A binder for this site on a flavoprotein domain-containing protein from Micrococcales had to cover a mixed surface. Aromatic and aliphatic side chains were exposed on its helices, while histidine, arginines and loop backbone groups lay around them. Burying the greasy parts risked cutting the polar ones off from water without supplying new hydrogen-bond partners. Every structure and binding outcome here was a prediction, with no measured affinity behind it.

Target sequence: MKKILLVVSGAASAMFAPFHINWATETSPGMDVKVLLSRAATRFVQPAALALVSRSEVLLDDWEEWDASRSTHVELSRWADAVVVCPASFNYVNSYTSGLADRPSLLILQMTHVPKVFAPSFPPGIEPDRWLNKLAQLPSTHFLKFADARSAGTGRHEGTANRSFLDALRLLSDIEEERISDAA

Starting binder sequence: MEFKSKDEAVAYYLREFPGEIELAEEIFEKLGIDDDDDDDDNPAFKEIKKIVKEMQEKLVEIAEKYQ

The predicted pose of the binder on its target:
Amino acid sequence: MKKILLVVSGAASAMFAPFHINWATETSPGMDVKVLLSRAATRFVQPAALALVSRSEVLLDDWEEWDASRSTHVELSRWADAVVVCPASFNYVNSYTSGLADRPSLLILQMTHVPKVFAPSFPPGIEPDRWLNKLAQLPSTHFLKFADARSAGTGRHEGTANRSFLDALRLLSDIEEERISDAA
Amino acid sequence: MEFKSKDEAVAYYLREFPGEIELAEEIFEKLGIDDDDDDDDNPAFKEIKKIVKEMQEKLVEIAEKYQ
Repeated sequence: MKKILLVVSGAASAMFAPFHINWATETSPGMDVKVLLSRAATRFVQPAALALVSRSEVLLDDWEEWDASRSTHVELSRWADAVVVCPASFNYVNSYTSGLADRPSLLILQMTHVPKVFAPSFPPGIEPDRWLNKLAQLPSTHFLKFADARSAGTGRHEGTANRSFLDALRLLSDIEEERISDAA
Repeated sequence: MEFKSKDEAVAYYLREFPGEIELAEEIFEKLGIDDDDDDDDNPAFKEIKKIVKEMQEKLVEIAEKYQ
């Protein structure tokens, strides 16, 4: 998978996205990353930093910022080999599982058949399984697990609260290996 | 400081100063907080945001300087 559409939604871990993109593109030089950035995420990360490390224009994930005479959402849905939502805020996951398309990224997710990986980043007090189970019912949709972290106070190495772009790319690689193995 | 390219400048700031971001991320993960709110009452979170924003500003400076 070489063409990654990255949706950065509004959770504090968005502040690390530029550094994770840089590290990912250094380890996989043939990978292209295009970024859709939510308005809520701009509190944590600057578009110019993302554009520098992705070597691509960063688009705000807001229909009002897109040229209505152009079908950019169709272009991106055809371009992407996979979609990563990282961080995937509670608002974003709830919006997607409810079928909203009031942002370009939400419509793209409904239009494309490629693998989709969510890296959930929920505030304390939300029971994540209710909402992640809804994600699991959607086609080609995957997510990074909270290893029992909500009740345990956990170590990072067991798939705990580390919801980084790098972990999502690892999951995509595993999905691709399983798909190839099943087809053989 | 002058670099020959964007790539050289990015490599300098992200590989010559890797410890601050790695440390900030380690601390962030141990806090267990990853939501859409600013928590002004958590001094460790505030310090992490400051460090990471400063490093993001370095990337912005590179983007503006090395067209």

The binder was a 67-residue minibinder with two helices joined by an aspartate-rich loop. In its first helix, L14 and I21 lay against target F19, E25 hydrogen-bonded to target H20, and F28 covered target A12, S13, M15 and F16. Its second helix ran past target M15 and F19 toward A49 and L52. Each step was compared with the working design, the best variant up to that point.

## Step 1: K53I

K53I left predicted affinity essentially unchanged. This position in the binder's second helix grazed target Q46 as lysine and target F44 as isoleucine, probably too lightly for either to matter. Binder R15 also lost its salt bridge to target E26, with no evident net cost. The starting design was retained.

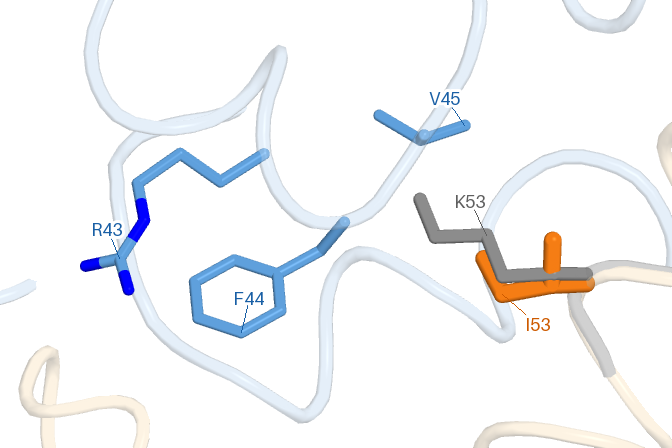
K53I is shown near target R43, F44 and V45, with the old side chain gray, the new one orange and target residues blue. Dashes in these pictures mark polar contacts in a single prediction; the text follows the consensus of the predictions, so the two can differ.

## Step 2: F28N + E57K

With F28N + E57K, the modelled interface deteriorated sharply, and no reliable pose emerged. Binder F28 had spread across target A12, S13, M15 and F16, whereas E57 only brushed target Q46. Replacing a broad ring with a small polar amide was the likelier cause, though neither swap was tested alone. Both were dropped.

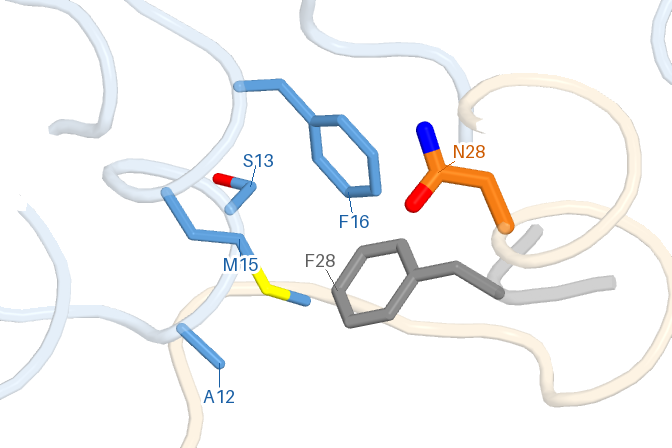
F28N is laid onto the earlier pose beside target A12, S13, M15 and F16.

## Step 3: L59R

L59R was predicted to weaken binding greatly and was rejected. The leucine, in the binder's second helix, had rested against target A49 and L52; with arginine, the binder could not be placed with confidence. A long, charged side chain probably could not be accommodated in these nonpolar surroundings.

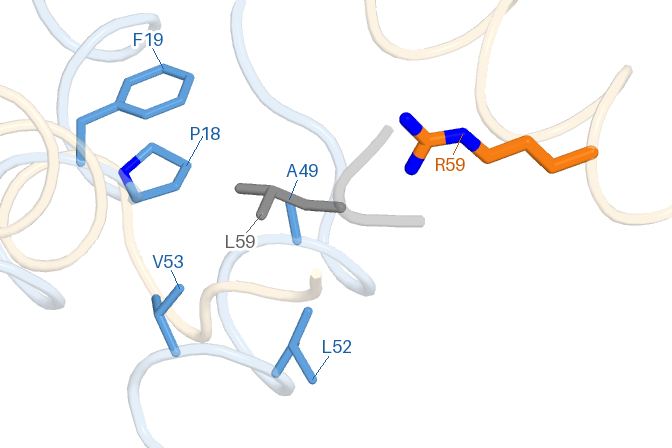
L59R is overlaid on the earlier pose with target P18, F19, A49, L52 and V53.

## Step 4: E25V

Predicted affinity was far lower with E25V, which was discarded. Valine preserved contact with target F16 but could not make the glutamate's hydrogen bond to target H20. Binder R15's salt bridge also vanished, but step 1 had tolerated that, pointing to the histidine bond as the costlier loss. Valine's poorer helix propensity may have contributed.

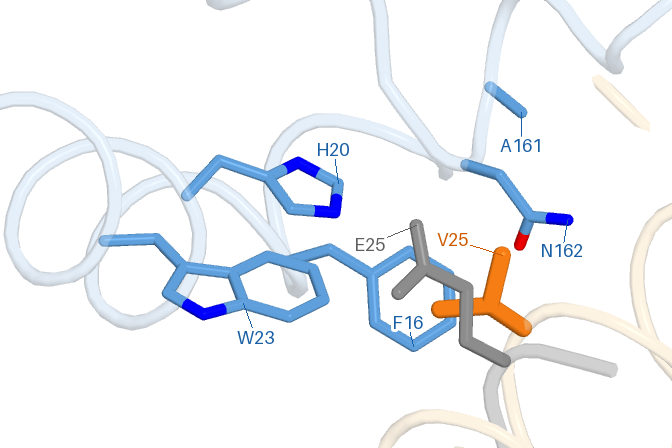
E25V is shown with target F16, H20, W23, A161 and N162.

## Step 5: D7N + D34H

D7N + D34H caused a large decrease in predicted affinity, leaving the pose uncertain. Binder D7, in the first helix, had formed a salt bridge with target R55, which neutral asparagine could not reproduce. Loop residue D34 had hydrogen-bonded to target A12, S13 and S121, where a bulkier histidine might not fit. Either swap could have been responsible, and neither was kept.

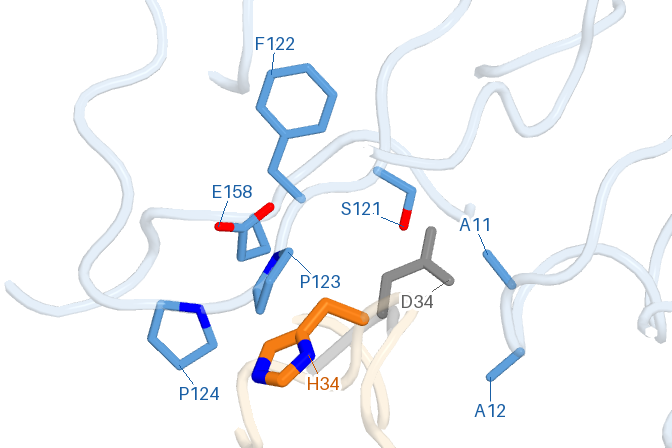
D34H appears beside target A11, A12, S121, F122, P123, P124 and E158.

## Step 6: P18K

The modelled interface improved with P18K. The proline, in the binder's first helix, had no consistent target contact, while lysine lay against target W23. Lysine suits a tryptophan because its methylene chain can cover the ring while its charge stays solvated. That contact, perhaps with a changed local backbone, plausibly outweighed binder E29's lost packing against target R156. This variant became the working design.

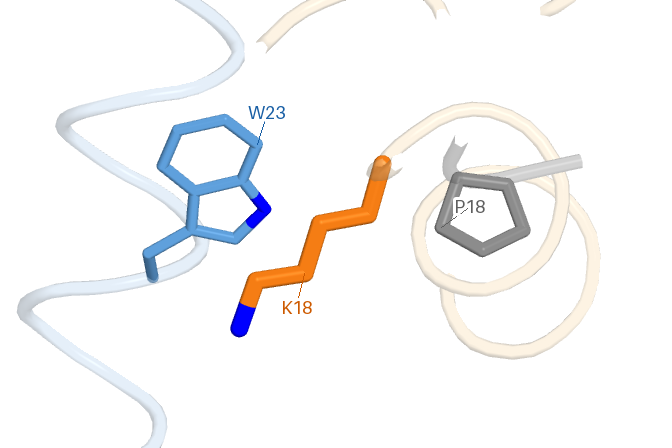
P18K is shown next to target W23.

## Step 7: D41N + I62M

Predicted affinity increased with D41N + I62M, and both swaps were carried forward. Neither binder position, 41 in the loop or 62 in the second helix, held a steady target contact just before or after the change. Elsewhere, binder L14 gained target V53 and binder K6 left target L52. The benefit may have been indirect; the contacts did not explain it or assign it to either swap.

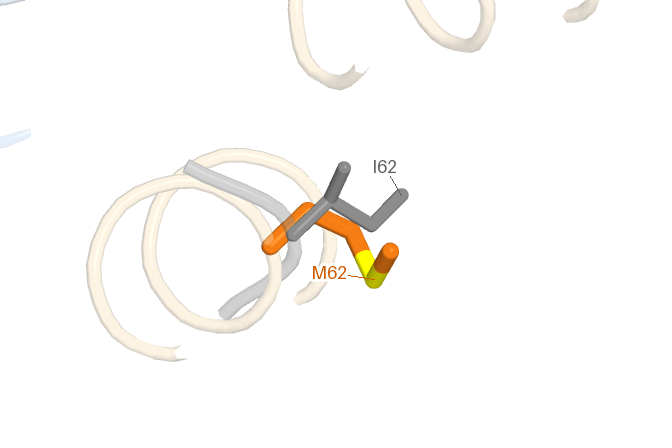
I62M is shown with no target residue close enough to draw.

## Step 8: F17L

F17L was predicted to weaken binding and was not adopted. The phenylalanine, in the binder's first helix, only skimmed target F19, and leucine made no lasting contact. Binder L14 also lost target V53, while K6 returned to target L52. The larger ring may therefore have helped position its neighbors.

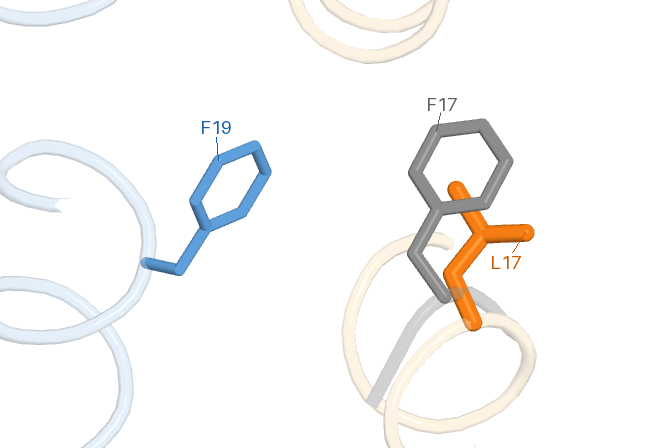
F17L is shown beside target F19.

## Step 9: D38E + L59M

Under D38E + L59M, the modelled interface deteriorated. The binder loop lost a faint contact with target R43. In the working design L59 lay against target F19, but methionine met target A49 and L52 instead, and binder L14 lost target V53. This rearranged packing may have fitted less well, although the loop swap could have contributed. Both were set aside.

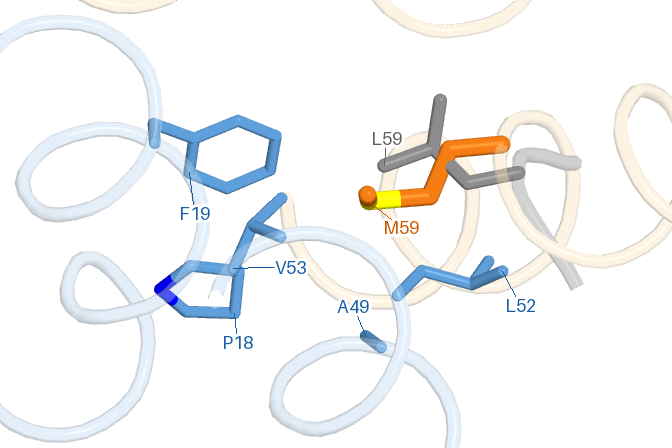
L59M is shown among target P18, F19, A49, L52 and V53.

## Step 10: D34G

D34G made no appreciable difference to predicted affinity and was not kept. By then, binder D34 no longer held its original target contacts, and glycine added a backbone-to-backbone hydrogen bond with target A12. The aspartate thus appeared dispensable in this background, which did not establish whether the bulkier histidine of step 5 would fit.

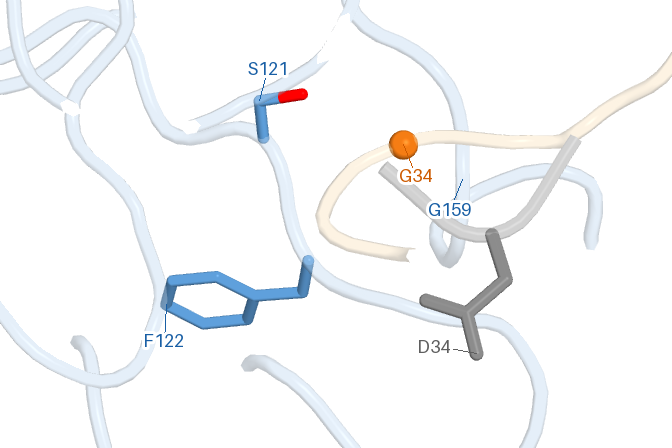
D34G is shown near target S121, F122 and G159, with the old binder laid onto the new pose.

## Step 11: E57Q

Predicted affinity held level with E57Q. Glutamine turned a glancing contact with target Q46 into a hydrogen bond, and binder K53 gained one to the backbone of target R43. Bonds at an interface's edge compete with water, which may explain the lack of benefit. The working design stood.

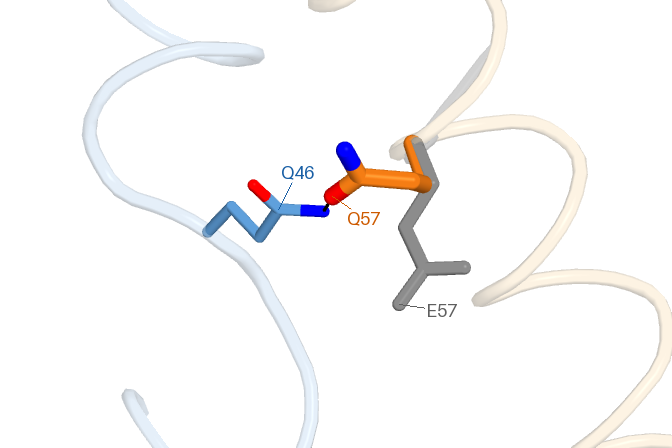
E57Q is shown beside target Q46.

## Step 12: L14I

L14I lowered predicted affinity and was rejected. Both isomers reached target F19 and N22 from the binder's first helix, but isoleucine exchanged target V53 for W23, and binder M55 lost target F19. New contacts from binder K6, D7 and V10 did not compensate. Branching closer to the backbone probably suited this space less well.

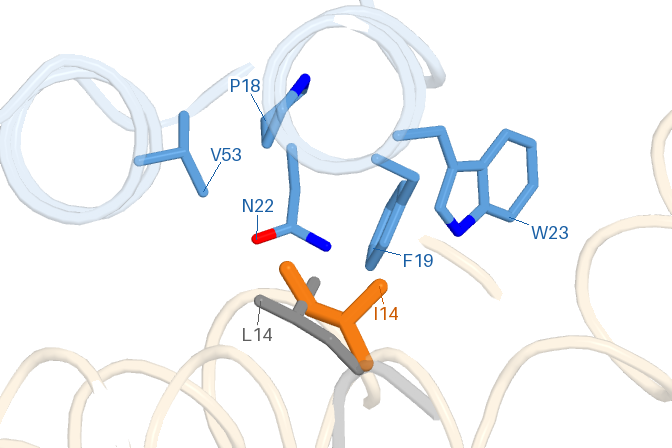
L14I is shown among target P18, F19, N22, W23 and V53.

## Step 13: F28Y

With F28Y, the modelled interface neither improved nor deteriorated noticeably. Tyrosine covered the same target residues, A12, S13, M15 and F16, and added a hydrogen bond to the S13 backbone. The shared ring seemed to do the work, with the new bond perhaps only repaying the hydroxyl's lost hydration. Phenylalanine stayed.

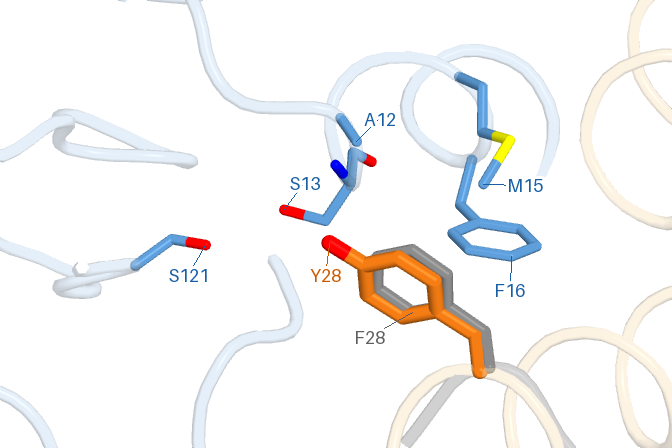
F28Y is shown against target A12, S13, M15, F16 and S121.

## Step 14: E22Y

E22Y gave about the same predicted affinity and was left out. The glutamate, in the binder's first helix, had just reached target W23; tyrosine leaned against target R163, and binder E25 gained packing with target H20. Aromatic rings can pair well with arginine, but this pairing may have been too exposed to help.

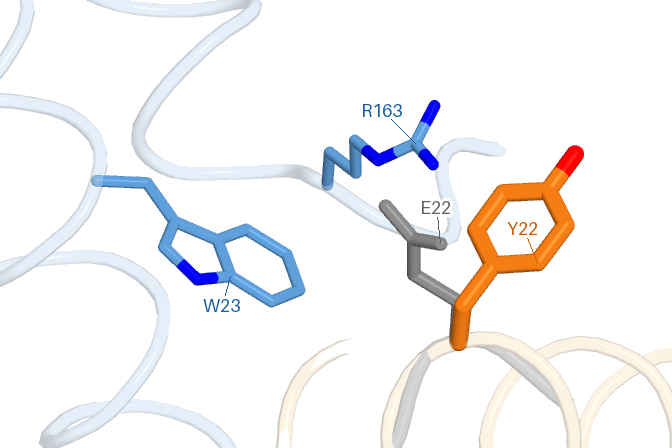
E22Y is shown with target W23 and R163.

## Step 15: I21V + V52R

Predicted affinity decreased steeply with I21V + V52R, and no trustworthy pose remained. Binder I21 had contacted target F19 and W23, and binder V52 had contacted target M15 and F16. One swap shortened a nonpolar side chain, while the other put bulk and charge against the hydrophobic patch. Arginine seemed the harsher change, but its effect was not isolated. Both were discarded.

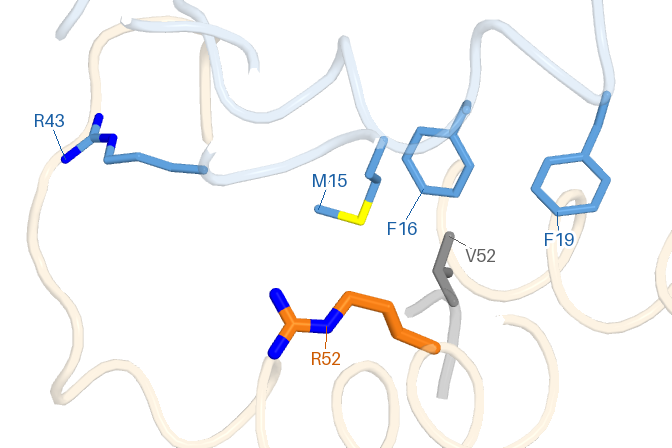
V52R is superimposed on the earlier pose near target M15, F16, F19 and R43.

## Step 16: A11D + F28Y

A11D + F28Y left the modelled interface about as good as before. In the binder's first helix, D11 came marginally within reach of target R55, where alanine had made no steady contact, and Y28 preserved the ring's packing. Binder D37 gained a salt bridge to target R43. Since F28Y alone was neutral, A11D apparently added little, and neither was retained.

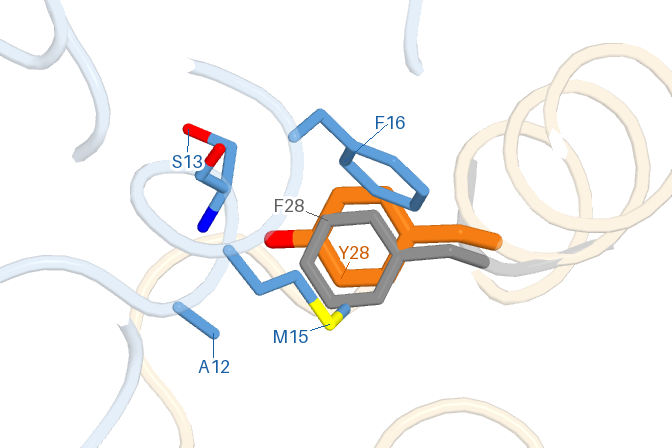
F28Y is shown over target A12, S13, M15 and F16.

## Step 17: I21F

I21F was predicted to weaken binding severely. Phenylalanine kept target F19 and W23 and added F16, but on the binder's other helix, Q56 lost both its hydrogen bond to the target M15 backbone and its contact with target F19. The larger ring probably disturbed how the two helices sat together on the target. Isoleucine remained.

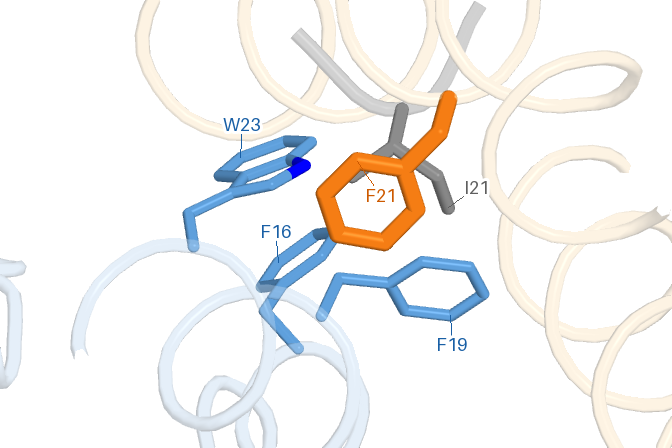
I21F is shown among target F16, F19 and W23.

## Step 18: E29L + L59M

Predicted affinity was lower for E29L + L59M, so neither was adopted. Leucine gave up binder E29's salt bridge to target R163 for weak contacts with target A161, N162 and R163. M59 repeated the shift from target F19 to A49 and L52, and binder L14 again lost target V53. The recurrence cast suspicion on methionine, though the missing salt bridge could also have mattered.

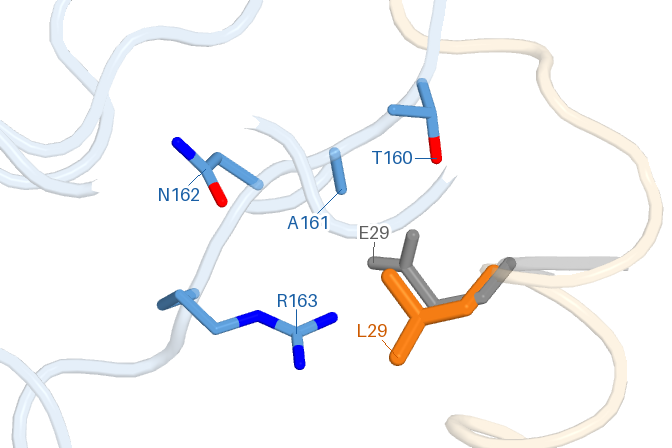
E29L is shown near target T160, A161, N162 and R163.

## The resulting design

The best design carried P18K + D41N + I62M. Its predicted affinity was far higher than that of the start, and its interface was modelled with confidence.

Final binder sequence: MEFKSKDEAVAYYLREFKGEIELAEEIFEKLGIDDDDDDDNNPAFKEIKKIVKEMQEKLVEMAEKYQ

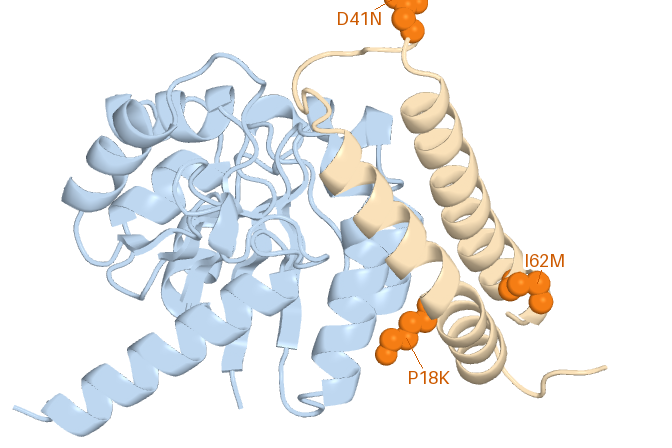
The final complex shows the target in pale blue, the binder in pale orange and side chains differing from the start as orange spheres.

## What this target asked of a binder

The predictions favored closely fitted nonpolar side chains over target M15, F16, F19 and W23. On the binder, that meant leucine at 14 and 59, isoleucine at 21, a compact residue such as valine at 52, and phenylalanine or tyrosine at 28. Phenylalanine at 17 seemed to support this packing, and lysine at 18 extended it over target W23. N41 and M62 helped as a pair, for reasons that stayed unclear.

Among polar contacts, the clearest case was for binder E25 bonding to target H20. Binder Q56, which bonded to the backbone of target M15, F44 and Q46, also looked worth preserving, though it was never swapped. Evidence for the salt bridges from binder D7 to target R55 and binder E29 to target R163 came only from paired swaps.

The predictions argued against arginine facing the hydrophobic patch, extra bulk at binder position 21, branching near the backbone at 14 and loss of the hydrogen-bonding group at 25. Added contacts around the rim generally brought little predicted gain, and none was worth disturbing the central fit.